# Substitutions in a nanobody against Partition protein C

The starting design is a nanobody (VHH) modelled against bacterial Partition protein C, where it lies across a patch of helix, strand and loop. All structures and binding outcomes described here come from computation, and none has been measured.

Target sequence: MLTTTAHVVTPKVFKELIAAGLVTSARVESGDKGLVTVVRVGMNERILGAARGGVRYFQSLDGAASALQSYGIMRFEVDIAHWVPKTAVRGYKSSPAAEAESEV

Starting nanobody: EVQLVESGGGLVQPGRSLTLSCAASGFIIIGGLMGWYRQAPGKQRELVAAIEGDYIQYADSVKGRFTISRDNAKNSIYLQMNSLRPEDTALYYCAALAEVRGKEGLYWGQGTQVTVSS

The predicted pose of the binder on its target:
């Protein structure tokens, strides 16, 4: 669960902070509605927001990593102490249509 | 409206000092992330110094020579530049991360020229 009071920033500002060399570290952690990305800027933290406002949530580590990589963040920490992946969700099952070729 | 206005640039001889000022309007700088950047002809823009609350960060090339500071009463930040060298010649920009009416943004000034030459 994310407990920081850091500012939420738009994707545009997030990218600008990275390009400006102000981001010293990054992490992915569990938030209220999924995984969130947090960067350290100086002594304060910033949370990646959605373009329309509010926090950007990711439903997979692959999605969060893809977003960070696209902004130029290649190394980050992950805190998944409270993360429940889709494959571990009770009652989860593969869609037969989506996985027809992978039923091995 | 957020505005950042730099001043204090000029032509100085090597080894001398200059103080740059950046006056902010449209937001309060207390505790906020602000910084100085510079861009020399033909080079990439680079961070010179940043300040956020009590946290201060300097580029390696200016550590020990430059000092960033904040004056909340004047809503301004400063860059004291000592022991200037020809390689410090650049256009110096002030930048700030500010939220105005719920709209987050990184804002830039127009820049002030510093030329270090004998």

Residues are numbered sequentially along each chain, without an antibody numbering scheme.

In CDR1, Leu33 rests against target Val41. In CDR2, Glu52 hydrogen-bonds to target Asn44 and forms a salt bridge with Arg46, while Tyr55 covers the target's Gly42–Met43 loop. CDR3 residues Leu97, Glu104 and Leu106 meet target Leu17, Val9 and Glu16, respectively. From the framework, Tyr37 hydrogen-bonds to the backbone of target Ala20, and Leu47 touches target Leu22.

## p.Tyr55Arg

What happens when arginine replaces the CDR2 tyrosine?

Result: Computed binding goes down. Tyr55 lies against target Gly42 and Met43, and a flexible, charged chain probably covers this loop less well than a flat ring. The variant has no reliable pose to confirm this.

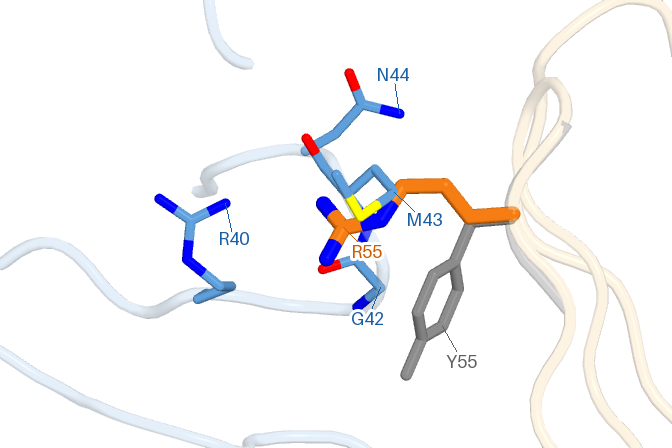
Close-up of p.Tyr55Arg overlaid on the earlier pose, with the old side chain gray, the new one orange, and target residues including Gly42 and Met43 blue. The close-ups each come from a single predicted structure, whose polar contacts are dashed; the text counts only contacts that most of the models share.

## p.Leu97Phe

How does an aromatic ring fare at CDR3 position 97?

Result: The modelled interface improves, and this design becomes the running best. Phenylalanine keeps leucine's contact with target Leu17 and also reaches Val13 and Arg46, probably filling more of the space between helix and strand.

Elsewhere, binder Gln57 gains a hydrogen bond to the backbone of target Gly21. Binder Leu106 meets target Leu22 and bonds through its own backbone to Glu16. Binder Leu33 and Glu104 draw back from target Val41 and Val9, respectively.

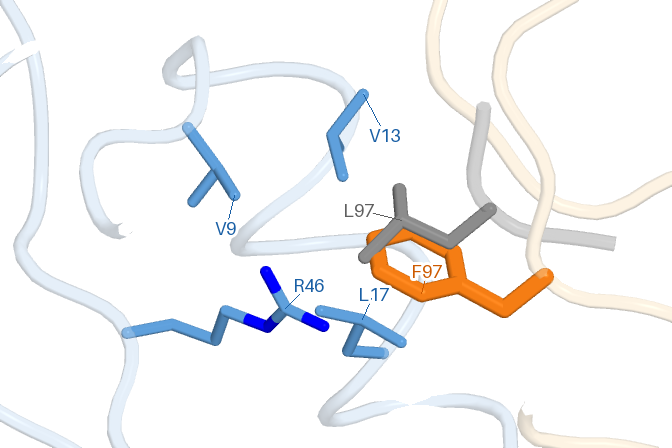
Substitution p.Leu97Phe beside target Val9, Val13, Leu17 and Arg46.

## p.Leu33Met/p.Glu52Tyr

What follows from methionine at 33 and tyrosine at 52?

Result: The calculation strongly disfavors the pair. In the running best, Glu52 hydrogen-bonds to target Asn44 and the Met43 backbone. Tyrosine instead bonds to the target's Leu22 backbone and lies against Val41 and Gly42, while binder Met33 also meets Val41. These contacts apparently cannot replace the lost ones.

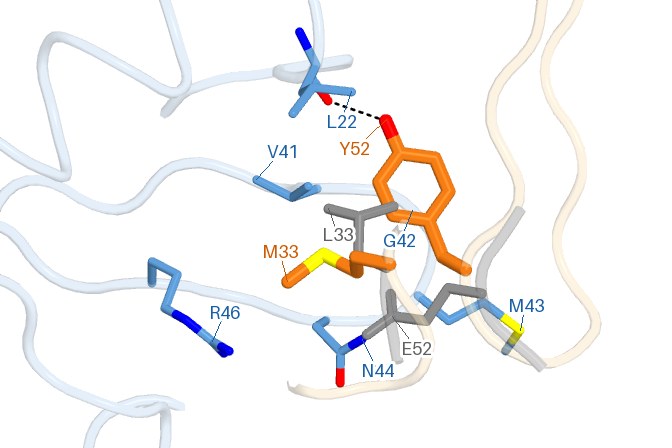
Substitutions p.Leu33Met/p.Glu52Tyr with target Leu22 and Val41 through Asn44.

## p.Glu52Tyr/p.Leu106Lys

What if tyrosine at 52 comes with lysine at 106?

Result: Computed binding drops sharply, and the variant cannot be placed with confidence. Lysine might seem suited to target Glu16, but it replaces a leucine that also touches nonpolar Leu22 on the target. Losing binder Glu52's hydrogen bonds may contribute too.

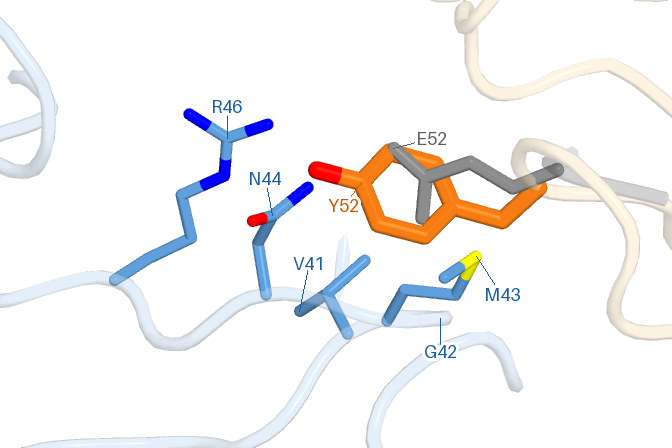
Substitution p.Glu52Tyr overlaid on the earlier pose, near target Met43, Asn44 and Arg46.

## p.Glu52Ile/p.Gly53Tyr

How does CDR2 respond to isoleucine and tyrosine side by side?

Result: The modelled interface deteriorates greatly, leaving the pose uncertain. Isoleucine's side chain cannot hydrogen-bond to target Met43 or Asn44, and tyrosine may crowd the spot where glycine only grazes Met43.

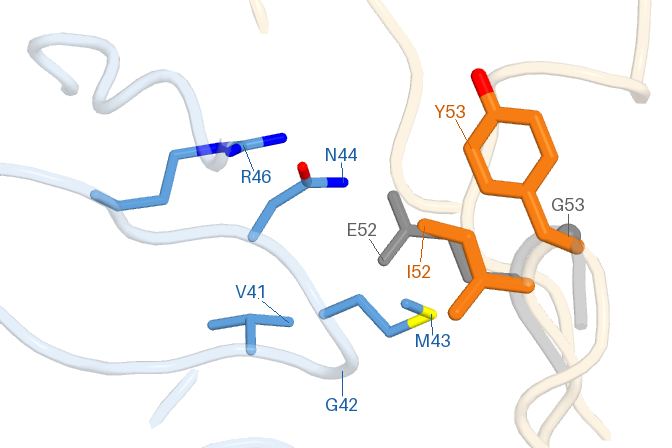
Substitutions p.Glu52Ile/p.Gly53Tyr beside target Gly42, Met43 and Asn44.

## p.Glu52Gln/p.Gln57Arg

What do an amide at 52 and arginine at 57 do?

Result: Computed binding goes up, and both substitutions enter the running best. Gln52 preserves the hydrogen bonds to target Met43 and Asn44, so these need no negative charge. Arg57 retains the bond to the target's Gly21 backbone and extends to Thr24.

Binder Leu33 also settles against target Val41 and Gly42, and binder Phe97 reaches Val41. Binder Leu106 gives up its bond to target Glu16 and its Leu22 contact. Neither substitution can be credited alone.

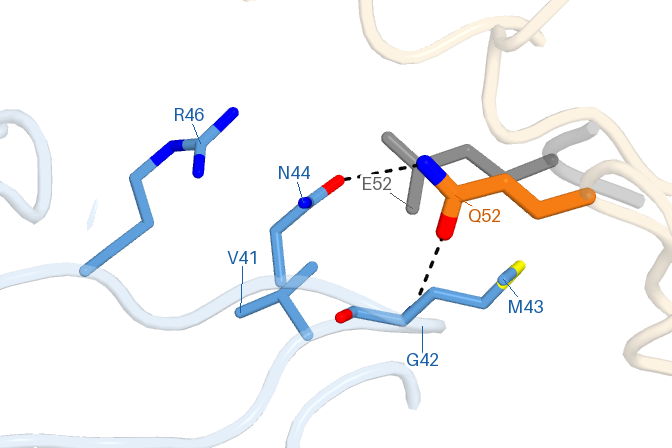
Substitution p.Glu52Gln with target Met43, Asn44 and Arg46.

## p.Tyr55Ile/p.Arg57Pro

Where do isoleucine at 55 and proline at 57 leave the design?

Result: It is heavily disfavored by the calculation. Isoleucine only brushes target Gly42 and loses Met43, while proline keeps neither the Gly21 bond nor the Thr24 contact. Binder Leu33 also leaves target Gly42, suggesting a looser hold on that loop.

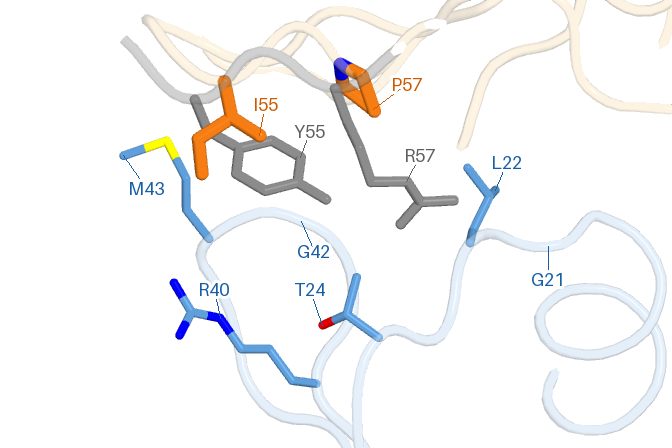
Substitutions p.Tyr55Ile/p.Arg57Pro near target Gly21, Thr24, Gly42 and Met43.

## p.Phe97Met

How does methionine compare with phenylalanine at 97?

Result: The modelled interface deteriorates. Methionine retains target Leu17 but loses Val13 and Val41, suggesting that the ring's breadth matters. New contacts from binder Tyr37 and Leu106 to target Leu22 do not make up the difference.

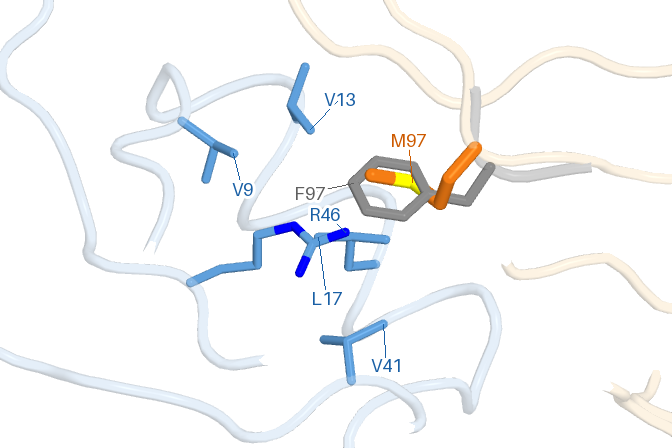
Substitution p.Phe97Met among target Val13, Leu17 and Val41.

## p.Tyr55Phe/p.Arg57Phe

What happens with phenylalanine at both 55 and 57?

Result: Computed binding falls steeply. Phe55 still covers target Gly42 and Met43, whereas Phe57 loses Gly21 and Thr24 and finds no lasting partner. This points toward position 57, although the missing tyrosine hydroxyl is not tested separately.

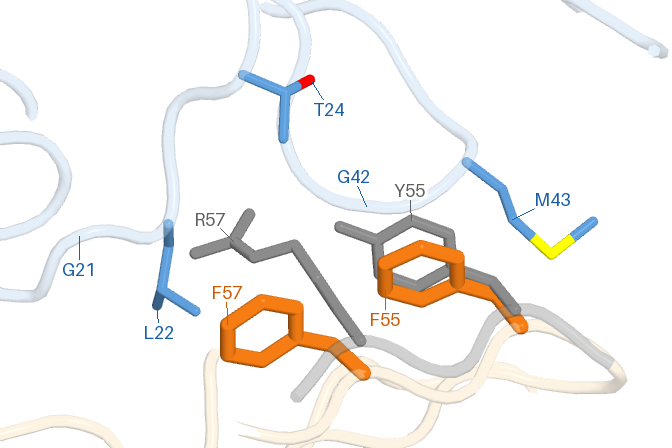
Substitutions p.Tyr55Phe/p.Arg57Phe with target Gly21, Thr24, Gly42 and Met43.

## p.Leu33Phe/p.Gly53Gln

What is the effect of larger side chains at 33 and 53?

Result: The calculation strongly disfavors this design and yields no dependable pose. Leu33 already fits against target Leu22, Val41 and Gly42, so a ring may be too bulky there. The effect of glutamine near target Met43 remains unresolved.

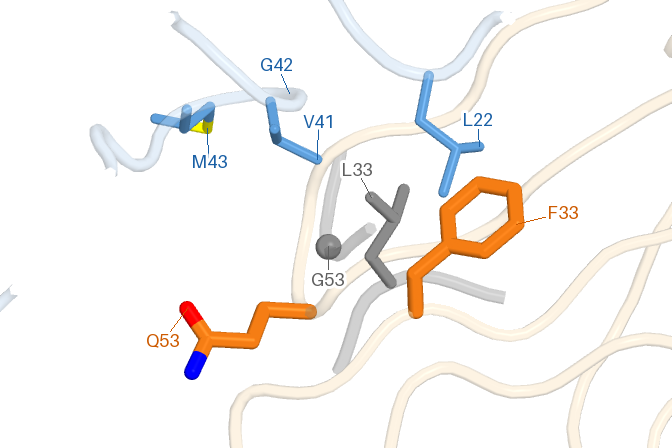
Substitutions p.Leu33Phe/p.Gly53Gln beside target Leu22, Val41, Gly42 and Met43.

## p.Gly32Asn/p.Gly53Glu

What if the glycines at 32 and 53 become asparagine and glutamate?

Result: The pair is favored by the calculation and joins the running best. Glu53 rests against target Met43, which glycine only skims, plausibly using the nonpolar stem of its side chain. Asn32 has no persistent target contact, so the contacts do not explain any contribution it makes.

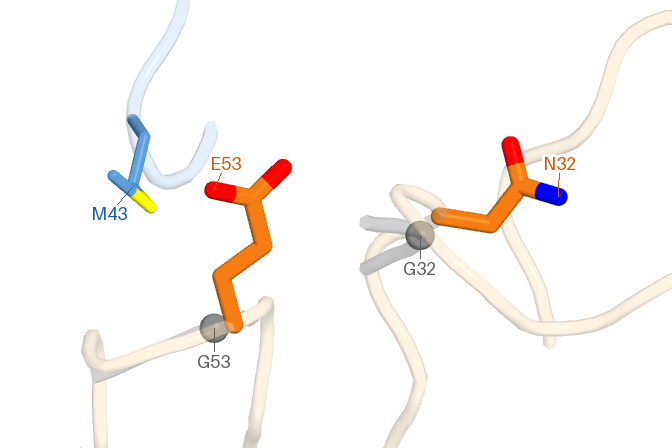
Substitutions p.Gly32Asn/p.Gly53Glu shown with target Met43.

## p.Gln52Met/p.Glu104Leu

How do nonpolar residues fare at 52 and 104?

Result: Computed binding goes far down, with no trustworthy pose. In the running best, Gln52 hydrogen-bonds to target Met43 and Asn44, and Glu104 forms a salt bridge with target Arg46. Methionine and leucine lack the groups for these interactions, a likely cause of the drop.

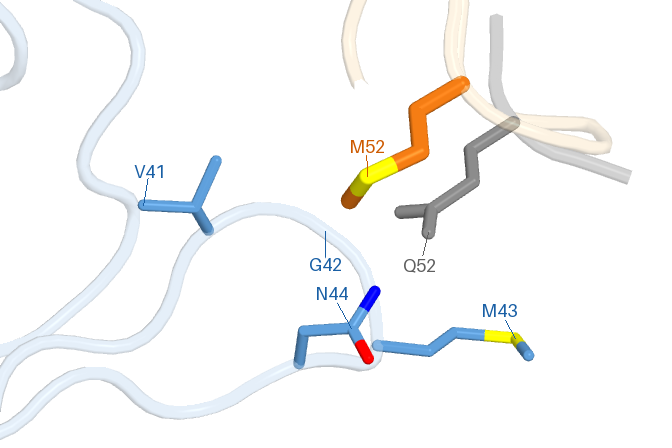
Substitution p.Gln52Met beside target Val41 through Asn44.

## p.Tyr55Val

What does valine do at position 55?

Result: The modelled interface deteriorates. Valine touches target Met43 but misses Gly42. Glycine leaves the backbone exposed, and a broad ring probably covers it better than a short, branched chain.

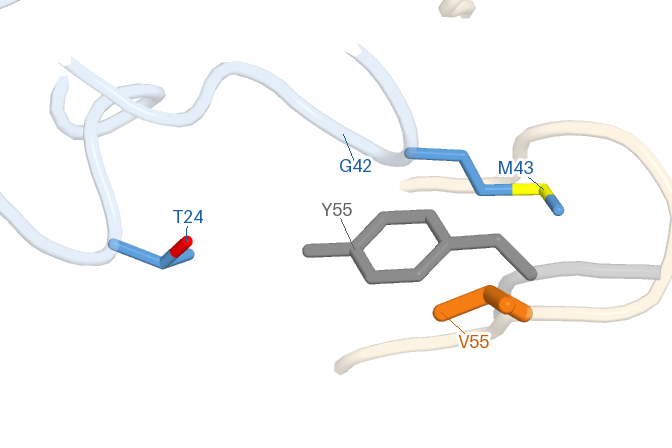
Substitution p.Tyr55Val with target Thr24, Gly42 and Met43.

## p.Glu104Asp/p.Leu106Asp

How does CDR3 respond to aspartate at 104 and 106?

Result: The calculation disfavors it by a wide margin, and its placement is uncertain. The shorter Asp104 may not reach target Arg46, while Asp106 would bring negative charge close to target Glu16.

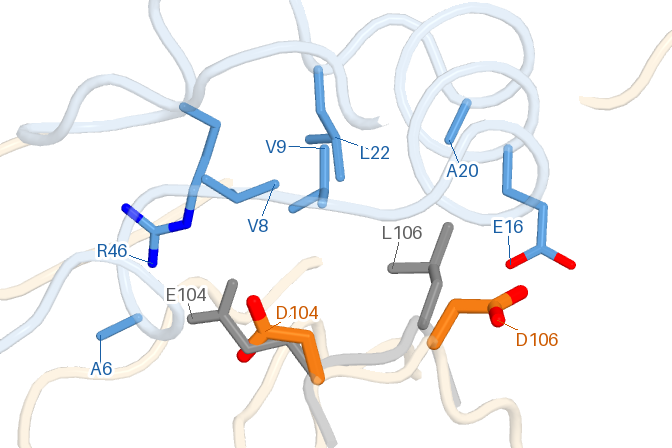
Substitutions p.Glu104Asp/p.Leu106Asp overlaid on the earlier pose, near target Val9, Glu16 and Arg46.

## p.Leu33Thr/p.Arg57Tyr

What comes of threonine at 33 with tyrosine at 57?

Result: Computed binding declines sharply. The smaller Thr33 only grazes target Leu22 and Val41, and Tyr57 makes no stable contact. Binder Gln52 also loses its bond to target Asn44, and binder Glu53 leaves target Met43, so the disturbance seems to spread.

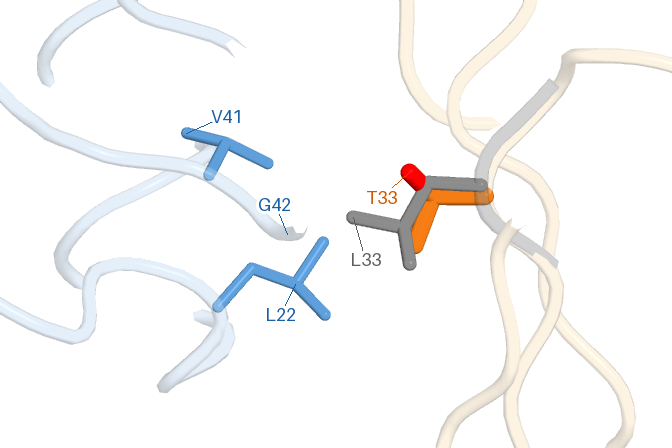
Substitution p.Leu33Thr near target Leu22, Val41 and Gly42.

## p.Arg57Glu/p.Phe97Asn

What if position 57 turns acidic and 97 becomes asparagine?

Result: The modelled interface deteriorates severely. Glu57 loses the bond to target Gly21, consistent with a carboxylate being unable to donate a hydrogen bond, and scarcely reaches Thr24. Asn97 keeps target Leu17 but gives up nonpolar Val13 and Val41. Added contact between binder Glu104 and target Arg46 does not compensate.

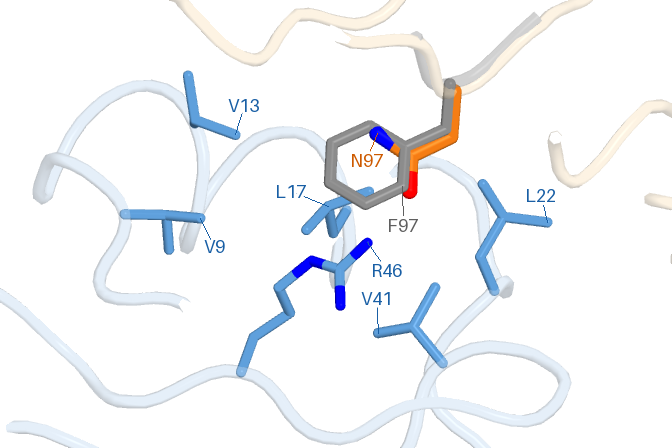
Substitution p.Phe97Asn among target Val13, Leu17, Val41 and Arg46.

## p.Arg57Pro/p.Leu106Glu

How do proline at 57 and glutamate at 106 combine?

Result: They are strongly disfavored by the calculation, which settles on no clear pose. Proline cannot donate arginine's hydrogen bond to target Gly21, and glutamate may be repelled by target Glu16.

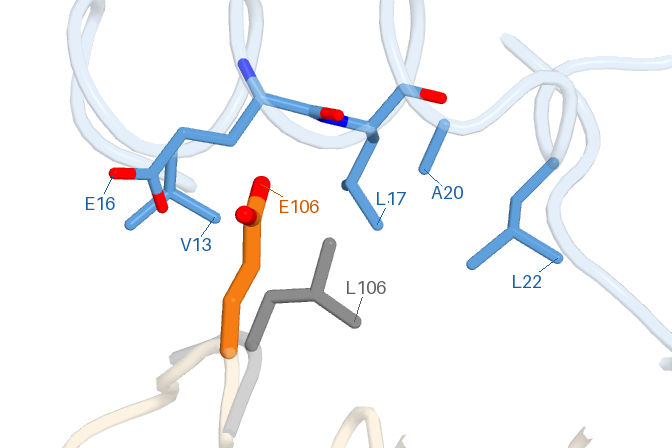
Substitution p.Leu106Glu overlaid on the earlier pose, beside target Glu16, Leu17 and Leu22.

## The final design

The best design overall carries p.Gly32Asn/p.Glu52Gln/p.Gly53Glu/p.Gln57Arg/p.Leu97Phe. Its computed binding is far better than the starting design's, and its interface is predicted with confidence.

Final nanobody: EVQLVESGGGLVQPGRSLTLSCAASGFIIIGNLMGWYRQAPGKQRELVAAIQEDYIRYADSVKGRFTISRDNAKNSIYLQMNSLRPEDTALYYCAAFAEVRGKEGLYWGQGTQVTVSS

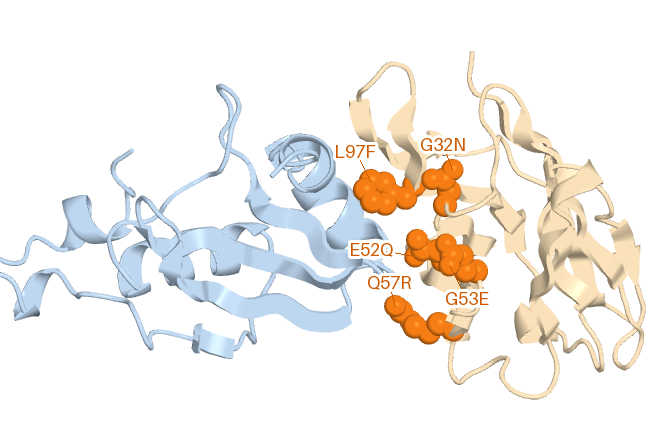
The whole final complex, with the target pale blue, the binder pale orange, and side chains that differ from the start as orange spheres.

## What does this target want from a binder?

The predictions favor broad aromatic side chains at binder positions 97 and 55, where single substitutions give the clearest evidence. Phe97 spans target Val13, Leu17 and Val41 and outperforms leucine and methionine. Tyr55 covers target Gly42 and Met43 and outperforms arginine and valine.

Evidence from paired substitutions is less direct. It favors glutamine or glutamate at 52 to bond with target Asn44 and the Met43 backbone, arginine at 57 for target Gly21 and Thr24, and leucine at 33 against target Leu22, Val41 and Gly42. The favored design also sets Glu53 against target Met43, Glu104 opposite target Arg46, and Leu106 beside target Glu16. Framework residues Tyr37, Leu47 and Trp108, never varied here, complete the interface around target Ala20 and Leu22.

The predictions disfavor designs with nonpolar or aromatic residues at 52, proline, glutamate or aromatic rings at 57, replacements for leucine at 33, or a charge at 106.